# Nanobody replacements against a Pirellulaceae phosphatase

The target is a phosphatase from Pirellulaceae: MKRFFQHLYAKSIYWPSYVYNWTMIRRLKWWRWYDEIDPHVFVGAVPSRKMAVDLAESGIKGVINTCHEYEGPLDVYKEHGVEQLYLPTVDFTPPSVEDIDEGVCFIEKFVAQEKDVYVHCKAGRARSATIVLCWLMKAKDMSPEQAQVYLLEKRRQVLATLYRRPVVQAYYRRLQETAKT

The starting nanobody, numbered sequentially along its chain: DVQLVESGGGLVQAGGSLRLSCAASGFNFRLNDMYWGRQAPGKGREWVSGISALGGDTAYASSVKGRFTISRDNAKNTLYLQMNNLKPEDTALYYCAKRLKFSSSGDLDDSEYYWGQGTQVTVSS

All structures and binding outcomes here are computed predictions, not laboratory measurements.

## Leucine 31 to isoleucine, leucine 54 to tryptophan, leucine 108 to threonine

In the binder's CDR1 loop, Leu31 nestles among target Tyr34, Phe42, Leu55, Ser58 and Ile60. Leu54 in CDR2 also meets Tyr34, while Leu108 in CDR3 has no stable contact. How do these replacements look for binding?

Result: Poor; predicted binding deteriorates, and the starting design remains the parent. The mutant cannot be placed reliably. Altered shapes around target Tyr34 may fit badly.

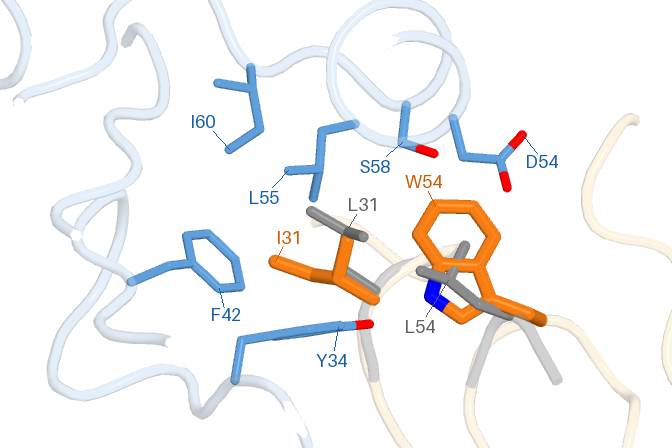
Leucine 31 to isoleucine and leucine 54 to tryptophan on the parent's pose, with old side chains gray, new ones orange and target residues, including Tyr34 and Phe42, blue. Dashes in these pictures mark polar contacts in a single prediction; the discussion ignores those that don't recur across predictions.

## Lysine 101 to arginine

Lys101 in CDR3 rests against target Glu153. What happens to affinity with arginine here?

Result: Predicted affinity holds steady, and the parent stays. Arginine keeps the contact, plausibly because it is also long and positive.

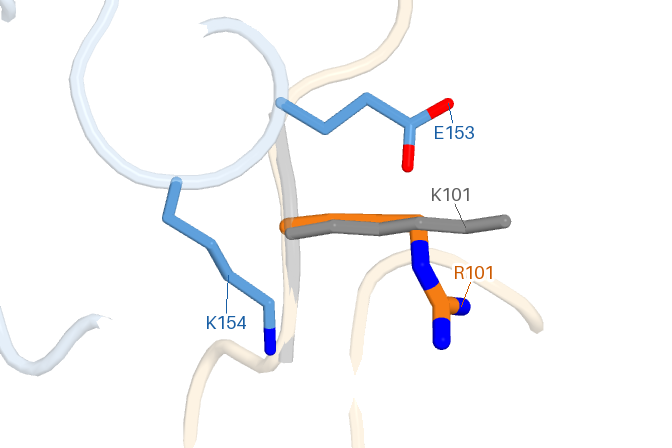
Lysine 101 to arginine beside target Glu153 and Lys154.

## Alanine 53 to glycine

Ala53 in CDR2 grazes target Tyr34. Verdict on removing its methyl group?

Result: Beneficial in the prediction; this mutant becomes the parent. Gly53 still grazes Tyr34, while binder Phe102 gains contact with target Trp30. Extra room or backbone freedom may help the binder settle.

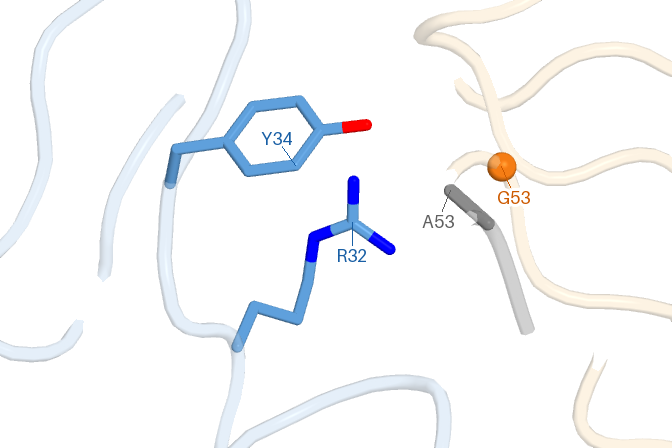
Alanine 53 to glycine near target Arg32 and Tyr34.

## Lysine 98 to asparagine, phenylalanine 102 to methionine, glycine 106 to proline

In CDR3, Lys98 forms a salt bridge with target Glu36, and Gly106 brushes target Lys29. Phe102 lies against target Lys29, Trp30, Arg32, Lys154 and Arg156. Are these replacements harmful or helpful?

Result: Very harmful, the prediction suggests. No dependable pose emerges; losing the salt bridge and aromatic ring could both matter.

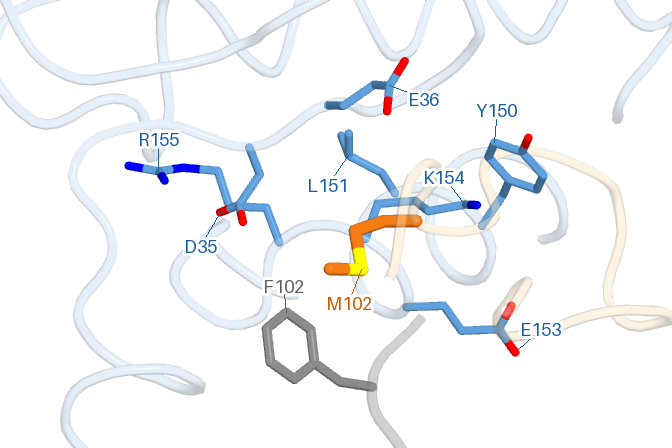
Phenylalanine 102 to methionine on the parent's pose, with target Asp35, Glu153 and Lys154.

## Serine 52 to glutamate, glycine 55 to serine, phenylalanine 102 to tyrosine

In CDR2, Ser52 skims target Leu28 and Gly55 lacks a steady partner. Binder Phe102 occupies a largely basic patch. Is binding better afterward, or not?

Result: Far better, as modelled, and all three replacements carry forward. Glu52 forms a salt bridge with target Arg32, while Tyr102 hydrogen-bonds to target Asp35 and the Lys29 backbone. The added charge and hydroxyl may both contribute.

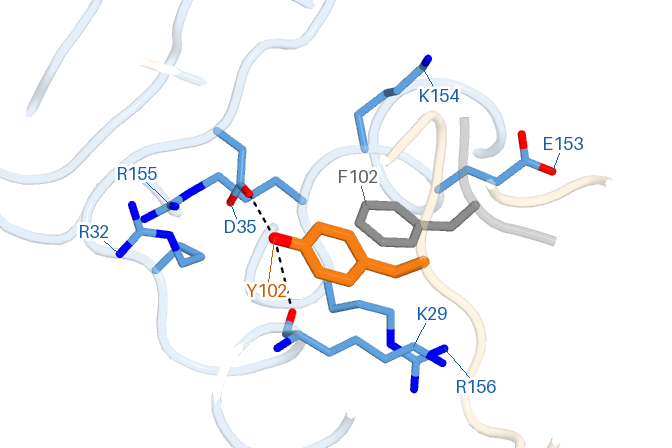
Phenylalanine 102 to tyrosine among target Lys29, Asp35 and Arg156.

## Aspartate 33 to glutamate, arginine 99 to isoleucine, tyrosine 102 to phenylalanine

Binder Asp33 pairs with target Arg32, Arg99 leans on target Lys29, and Tyr102 bonds to target Asp35. How does this mutant look?

Result: Poor; computed binding weakens. The binder shifts, Glu33 keeps the Arg32 bridge, and Glu52 loses its own. Ile99 scarcely reaches Lys29 and Phe102 lacks the hydroxyl's bonds, suggesting a weakened polar network.

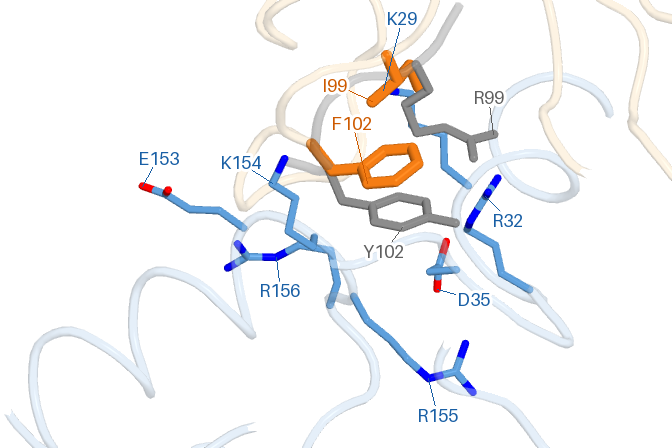
Tyrosine 102 to phenylalanine and arginine 99 to isoleucine near target Lys29, Arg32 and Asp35.

## Leucine 54 to isoleucine, tyrosine 102 to phenylalanine, serine 103 to glycine

Binder Leu54 contacts target Tyr34 and Asp54, Tyr102 bonds to target Asp35, and Ser103 brushes target Arg156. What happens to affinity?

Result: Predicted affinity falls sharply, leaving no trustworthy pose. Earlier parents docked with Phe102, so the missing hydroxyl is probably only part of the explanation.

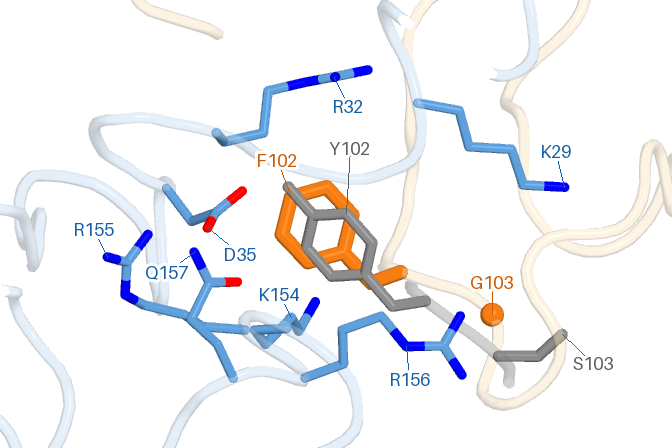
Tyrosine 102 to phenylalanine and serine 103 to glycine near target Asp35 and Arg156.

## Leucine 31 to isoleucine, aspartate 33 to tyrosine, leucine 108 to phenylalanine

Binder Leu31 sits against target Tyr34, Phe42, Ser58 and Ile60. Asp33 pairs with target Arg32, and Leu108 makes no lasting contact. Verdict on these replacements?

Result: Neutral by prediction, so the parent stays. In a shifted pose, Ile31 keeps the hydrophobic contacts and Tyr33 spreads over target Leu28, Arg32 and Tyr34. That packing may offset the salt bridges lost at binder positions 30 and 33.

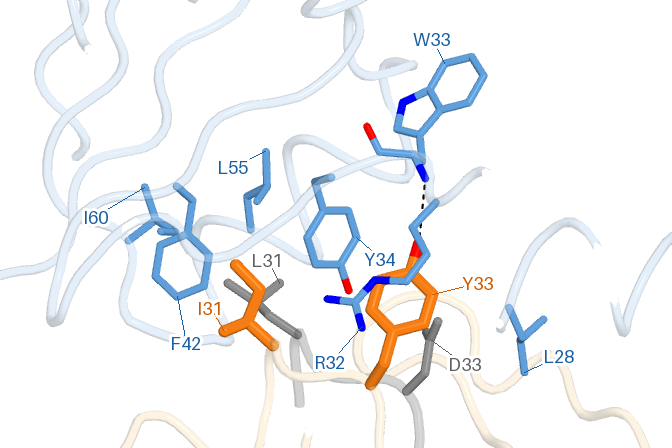
Leucine 31 to isoleucine and aspartate 33 to tyrosine against target Arg32, Tyr34 and Phe42.

## Lysine 98 to asparagine, arginine 99 to aspartate, tyrosine 102 to glutamate

These CDR3 residues contact target Glu36, Lys29 and Asp35, respectively. Is replacing them harmful or helpful?

Result: Severely harmful, according to the model, with no reliable pose. The more negative loop probably repels target Asp35 and Glu36, besides losing its tyrosine packing.

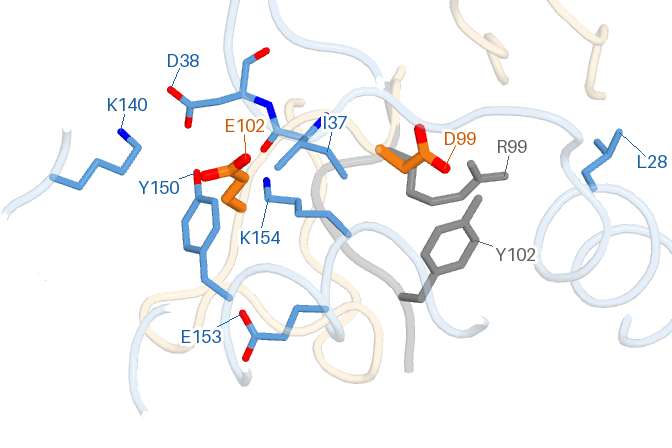
Tyrosine 102 to glutamate and arginine 99 to aspartate on the parent's pose, with target Glu153 and Lys154.

## Isoleucine 51 to glutamine, glycine 106 to proline, glutamate 112 to serine

Binder Ile51 and Gly106 lightly touch target Leu28 and Trp22, respectively; Glu112 in CDR3 has no regular partner. Is binding better afterward, or not?

Result: Better, yes, in the prediction, making this the parent. No new residue steadily touches the target, so contacts do not explain the gain.

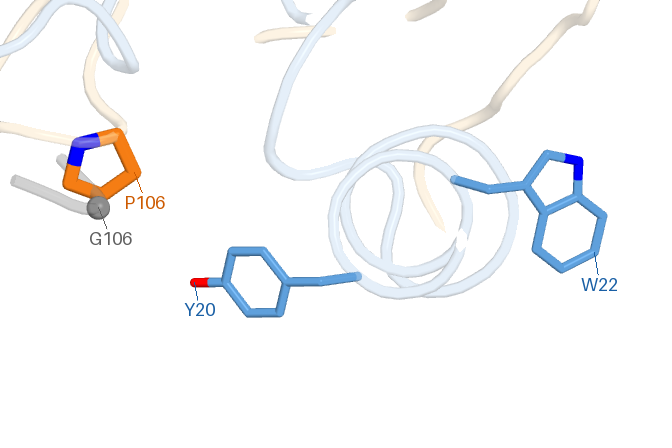
Glycine 106 to proline with target Tyr20 and Trp22.

## Asparagine 28 to tyrosine, arginine 30 to lysine, glycine 53 to tyrosine

Binder Asn28 hydrogen-bonds to target Asp116 and the Ser58 backbone. Arg30 pairs with target Glu57, and Gly53 skims target Arg32 and Tyr34. How do these replacements look?

Result: Very poor; modelled binding deteriorates greatly. Placement is uncertain, but two bulky rings may crowd sites suited to smaller residues.

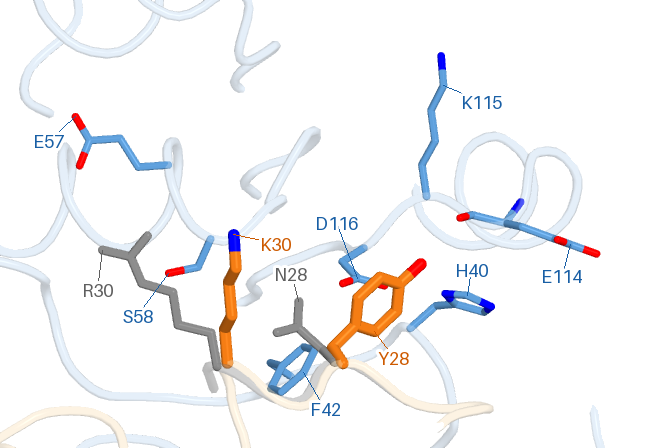
Asparagine 28 to tyrosine and arginine 30 to lysine on the parent's pose, near target Glu57, Ser58 and Asp116.

## Glycine 53 to proline, leucine 54 to asparagine, aspartate 57 to serine

In CDR2, Gly53 grazes target Arg32 and Tyr34, Leu54 covers target Tyr34, Met51 and Asp54, and Asp57 lacks stable contacts. What happens to affinity?

Result: Computed affinity drops steeply. Asn54 loses leucine's packing, and binder Leu31 loses its backbone hydrogen bond to target Tyr34. A polar side chain may suit this surface badly, though proline could also distort the loop.

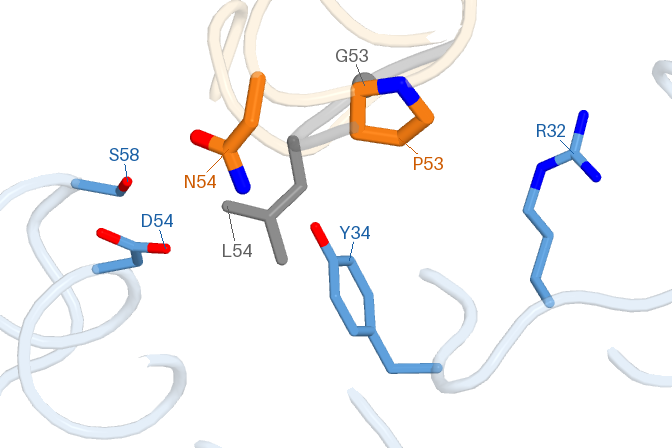
Leucine 54 to asparagine and glycine 53 to proline near target Tyr34 and Asp54, with the parent overlaid on the new pose.

## Arginine 30 to serine

Arg30 in CDR1 forms a salt bridge with target Glu57 and a hydrogen bond with target Ser58. Verdict on serine?

Result: Neutral, as computed; the parent keeps arginine. Ser30 preserves only the hydrogen bond, suggesting the salt bridge is dispensable.

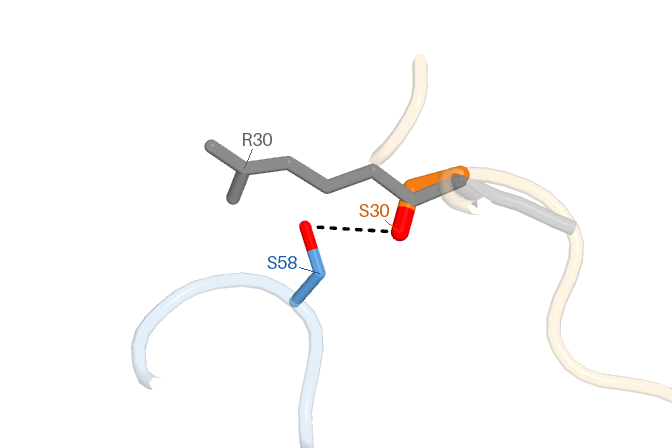
Arginine 30 to serine beside target Ser58, with the parent overlaid on the new pose.

## Arginine 30 to glutamate, asparagine 32 to glutamate, tyrosine 102 to valine

These binder residues engage target Glu57, Glu36 and Asp35, respectively. Are the replacements harmful or helpful?

Result: Strongly harmful, the model indicates, and no convincing pose forms. Both new glutamates would face acidic residues, and valine cannot supply tyrosine's reach or hydroxyl.

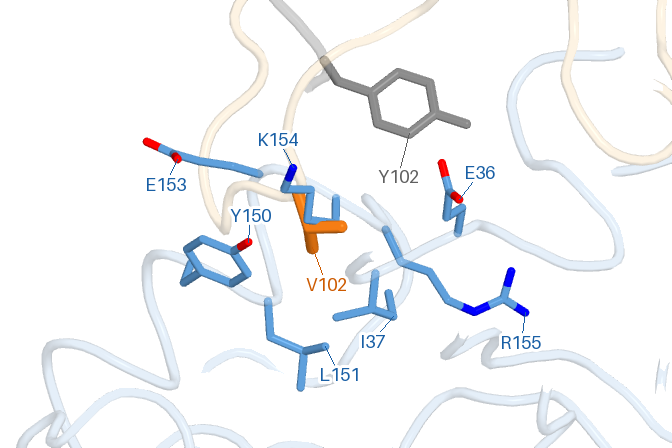
Tyrosine 102 to valine on the parent's pose, with target Glu153, Lys154 and Arg155.

## Aspartate 33 to serine, leucine 54 to isoleucine, tyrosine 102 to phenylalanine

Binder Asp33 pairs with target Arg32, Leu54 covers target Tyr34 and Met51, and Tyr102 bonds to target Asp35. Is binding better afterward, or not?

Result: No, it is predicted to be far worse. The pose is unresolved, but losses of charge, shape fit and hydrogen bonding may add up.

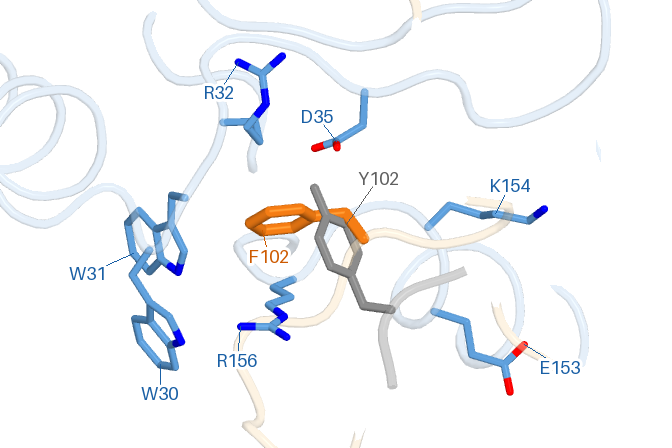
Tyrosine 102 to phenylalanine on the parent's pose, with target Arg32, Asp35 and Arg156.

## Arginine 30 to histidine, leucine 31 to serine, lysine 101 to tyrosine

Binder Arg30 and Lys101 meet target Glu57 and Glu153, respectively, while Leu31 covers the hydrophobic patch around target Phe42. How does this mutant look?

Result: Very poor; predicted binding declines steeply, without a credible pose. Serine probably leaves the patch uncovered, and two positive charges disappear beside acidic partners.

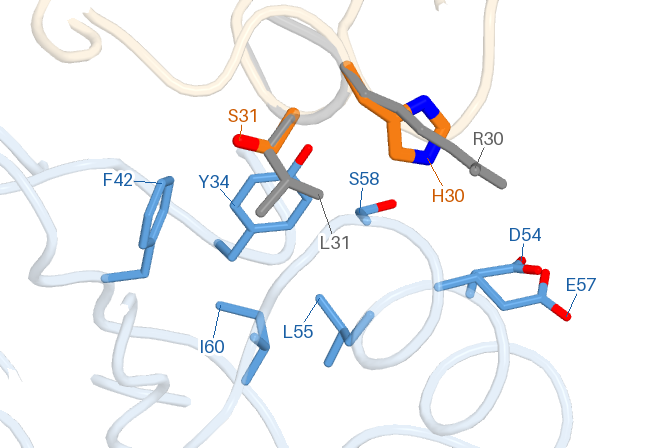
Leucine 31 to serine and arginine 30 to histidine on the parent's pose, near target Tyr34, Phe42 and Glu57.

## Asparagine 28 to threonine, lysine 98 to histidine, lysine 101 to glutamate

These binder residues contact target Asp116, Glu36 and Glu153, respectively. What happens to affinity?

Result: Expected affinity plunges, and the mutant has no secure placement. Mostly uncharged histidine would weaken the Glu36 pairing, while glutamate may repel Glu153.

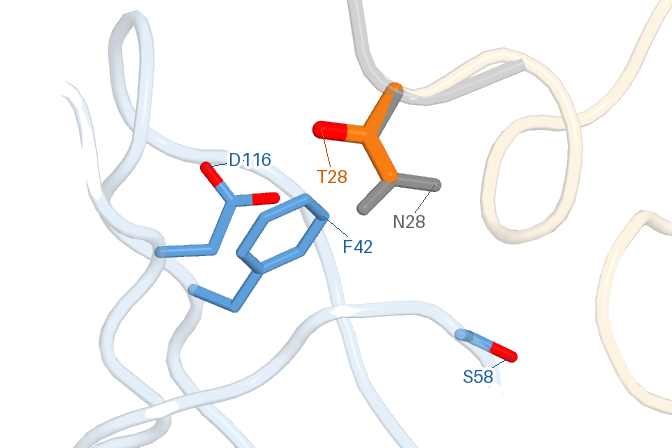
Asparagine 28 to threonine on the parent's pose, near target Phe42, Ser58 and Asp116.

## Lysine 101 to asparagine

Binder Lys101 lies along target Glu153. Verdict on a shorter, neutral side chain?

Result: Highly detrimental in the prediction. Asn101 still touches Glu153, but the binder shifts and its Arg99 loses a salt bridge to target Asp35. Since arginine is tolerated at 101, length or positive charge probably matters.

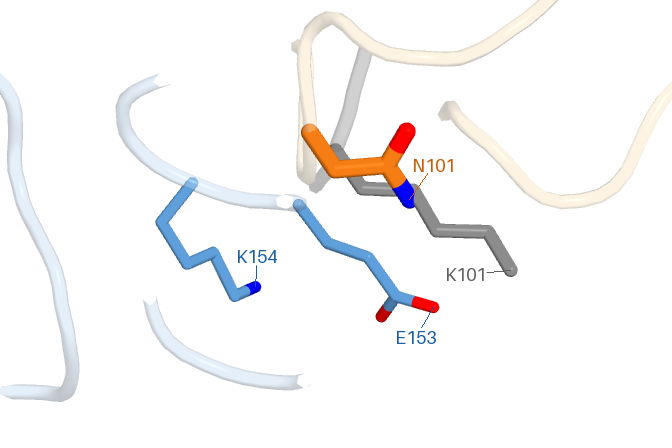
Lysine 101 to asparagine near target Glu153 and Lys154, with the parent overlaid on the new pose.

## What this target wants

The best design is predicted to bind far better than the start. It carries isoleucine 51 to glutamine, serine 52 to glutamate, alanine 53 to glycine, glycine 55 to serine, phenylalanine 102 to tyrosine, glycine 106 to proline and glutamate 112 to serine.

Its sequence: DVQLVESGGGLVQAGGSLRLSCAASGFNFRLNDMYWGRQAPGKGREWVSGQEGLSGDTAYASSVKGRFTISRDNAKNTLYLQMNNLKPEDTALYYCAKRLKYSSSPDLDDSSYYWGQGTQVTVSS

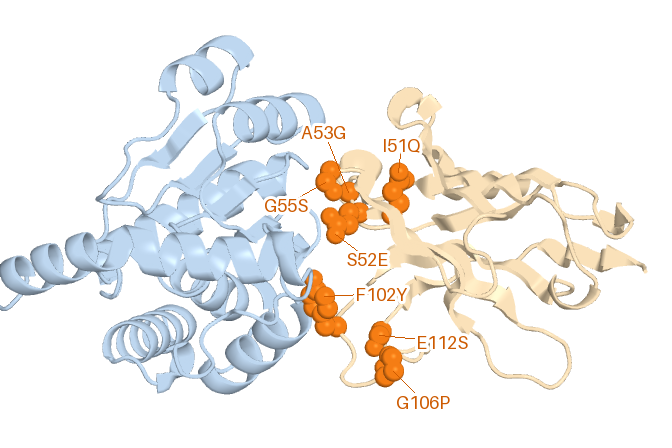
The final complex, target pale blue and binder pale orange, with side chains that differ from the start as orange spheres.

The predictions favor aliphatic side chains at binder positions 31 and 54, around Tyr34 on a target strand, with glycine at 53. They favor acidic residues at 33 and 52 facing target Arg32, although Tyr33 is tolerated in one combination. Binder Asn28 and Asn32 supply hydrogen bonds, while position 30 accepts serine.

In CDR3, the predictions favor Lys98 and Arg99 opposite target Glu36 and Asp35, a long positive residue at 101, and Tyr102 for both packing and a hydrogen bond to target Asp35.

They disfavor acidic residues facing the target's acids, small polar residues at 31 or 54, bulk at 53 and asparagine at 101. Only positions 30, 53 and 101 are tested alone, so the other preferences are inferred from combined replacements.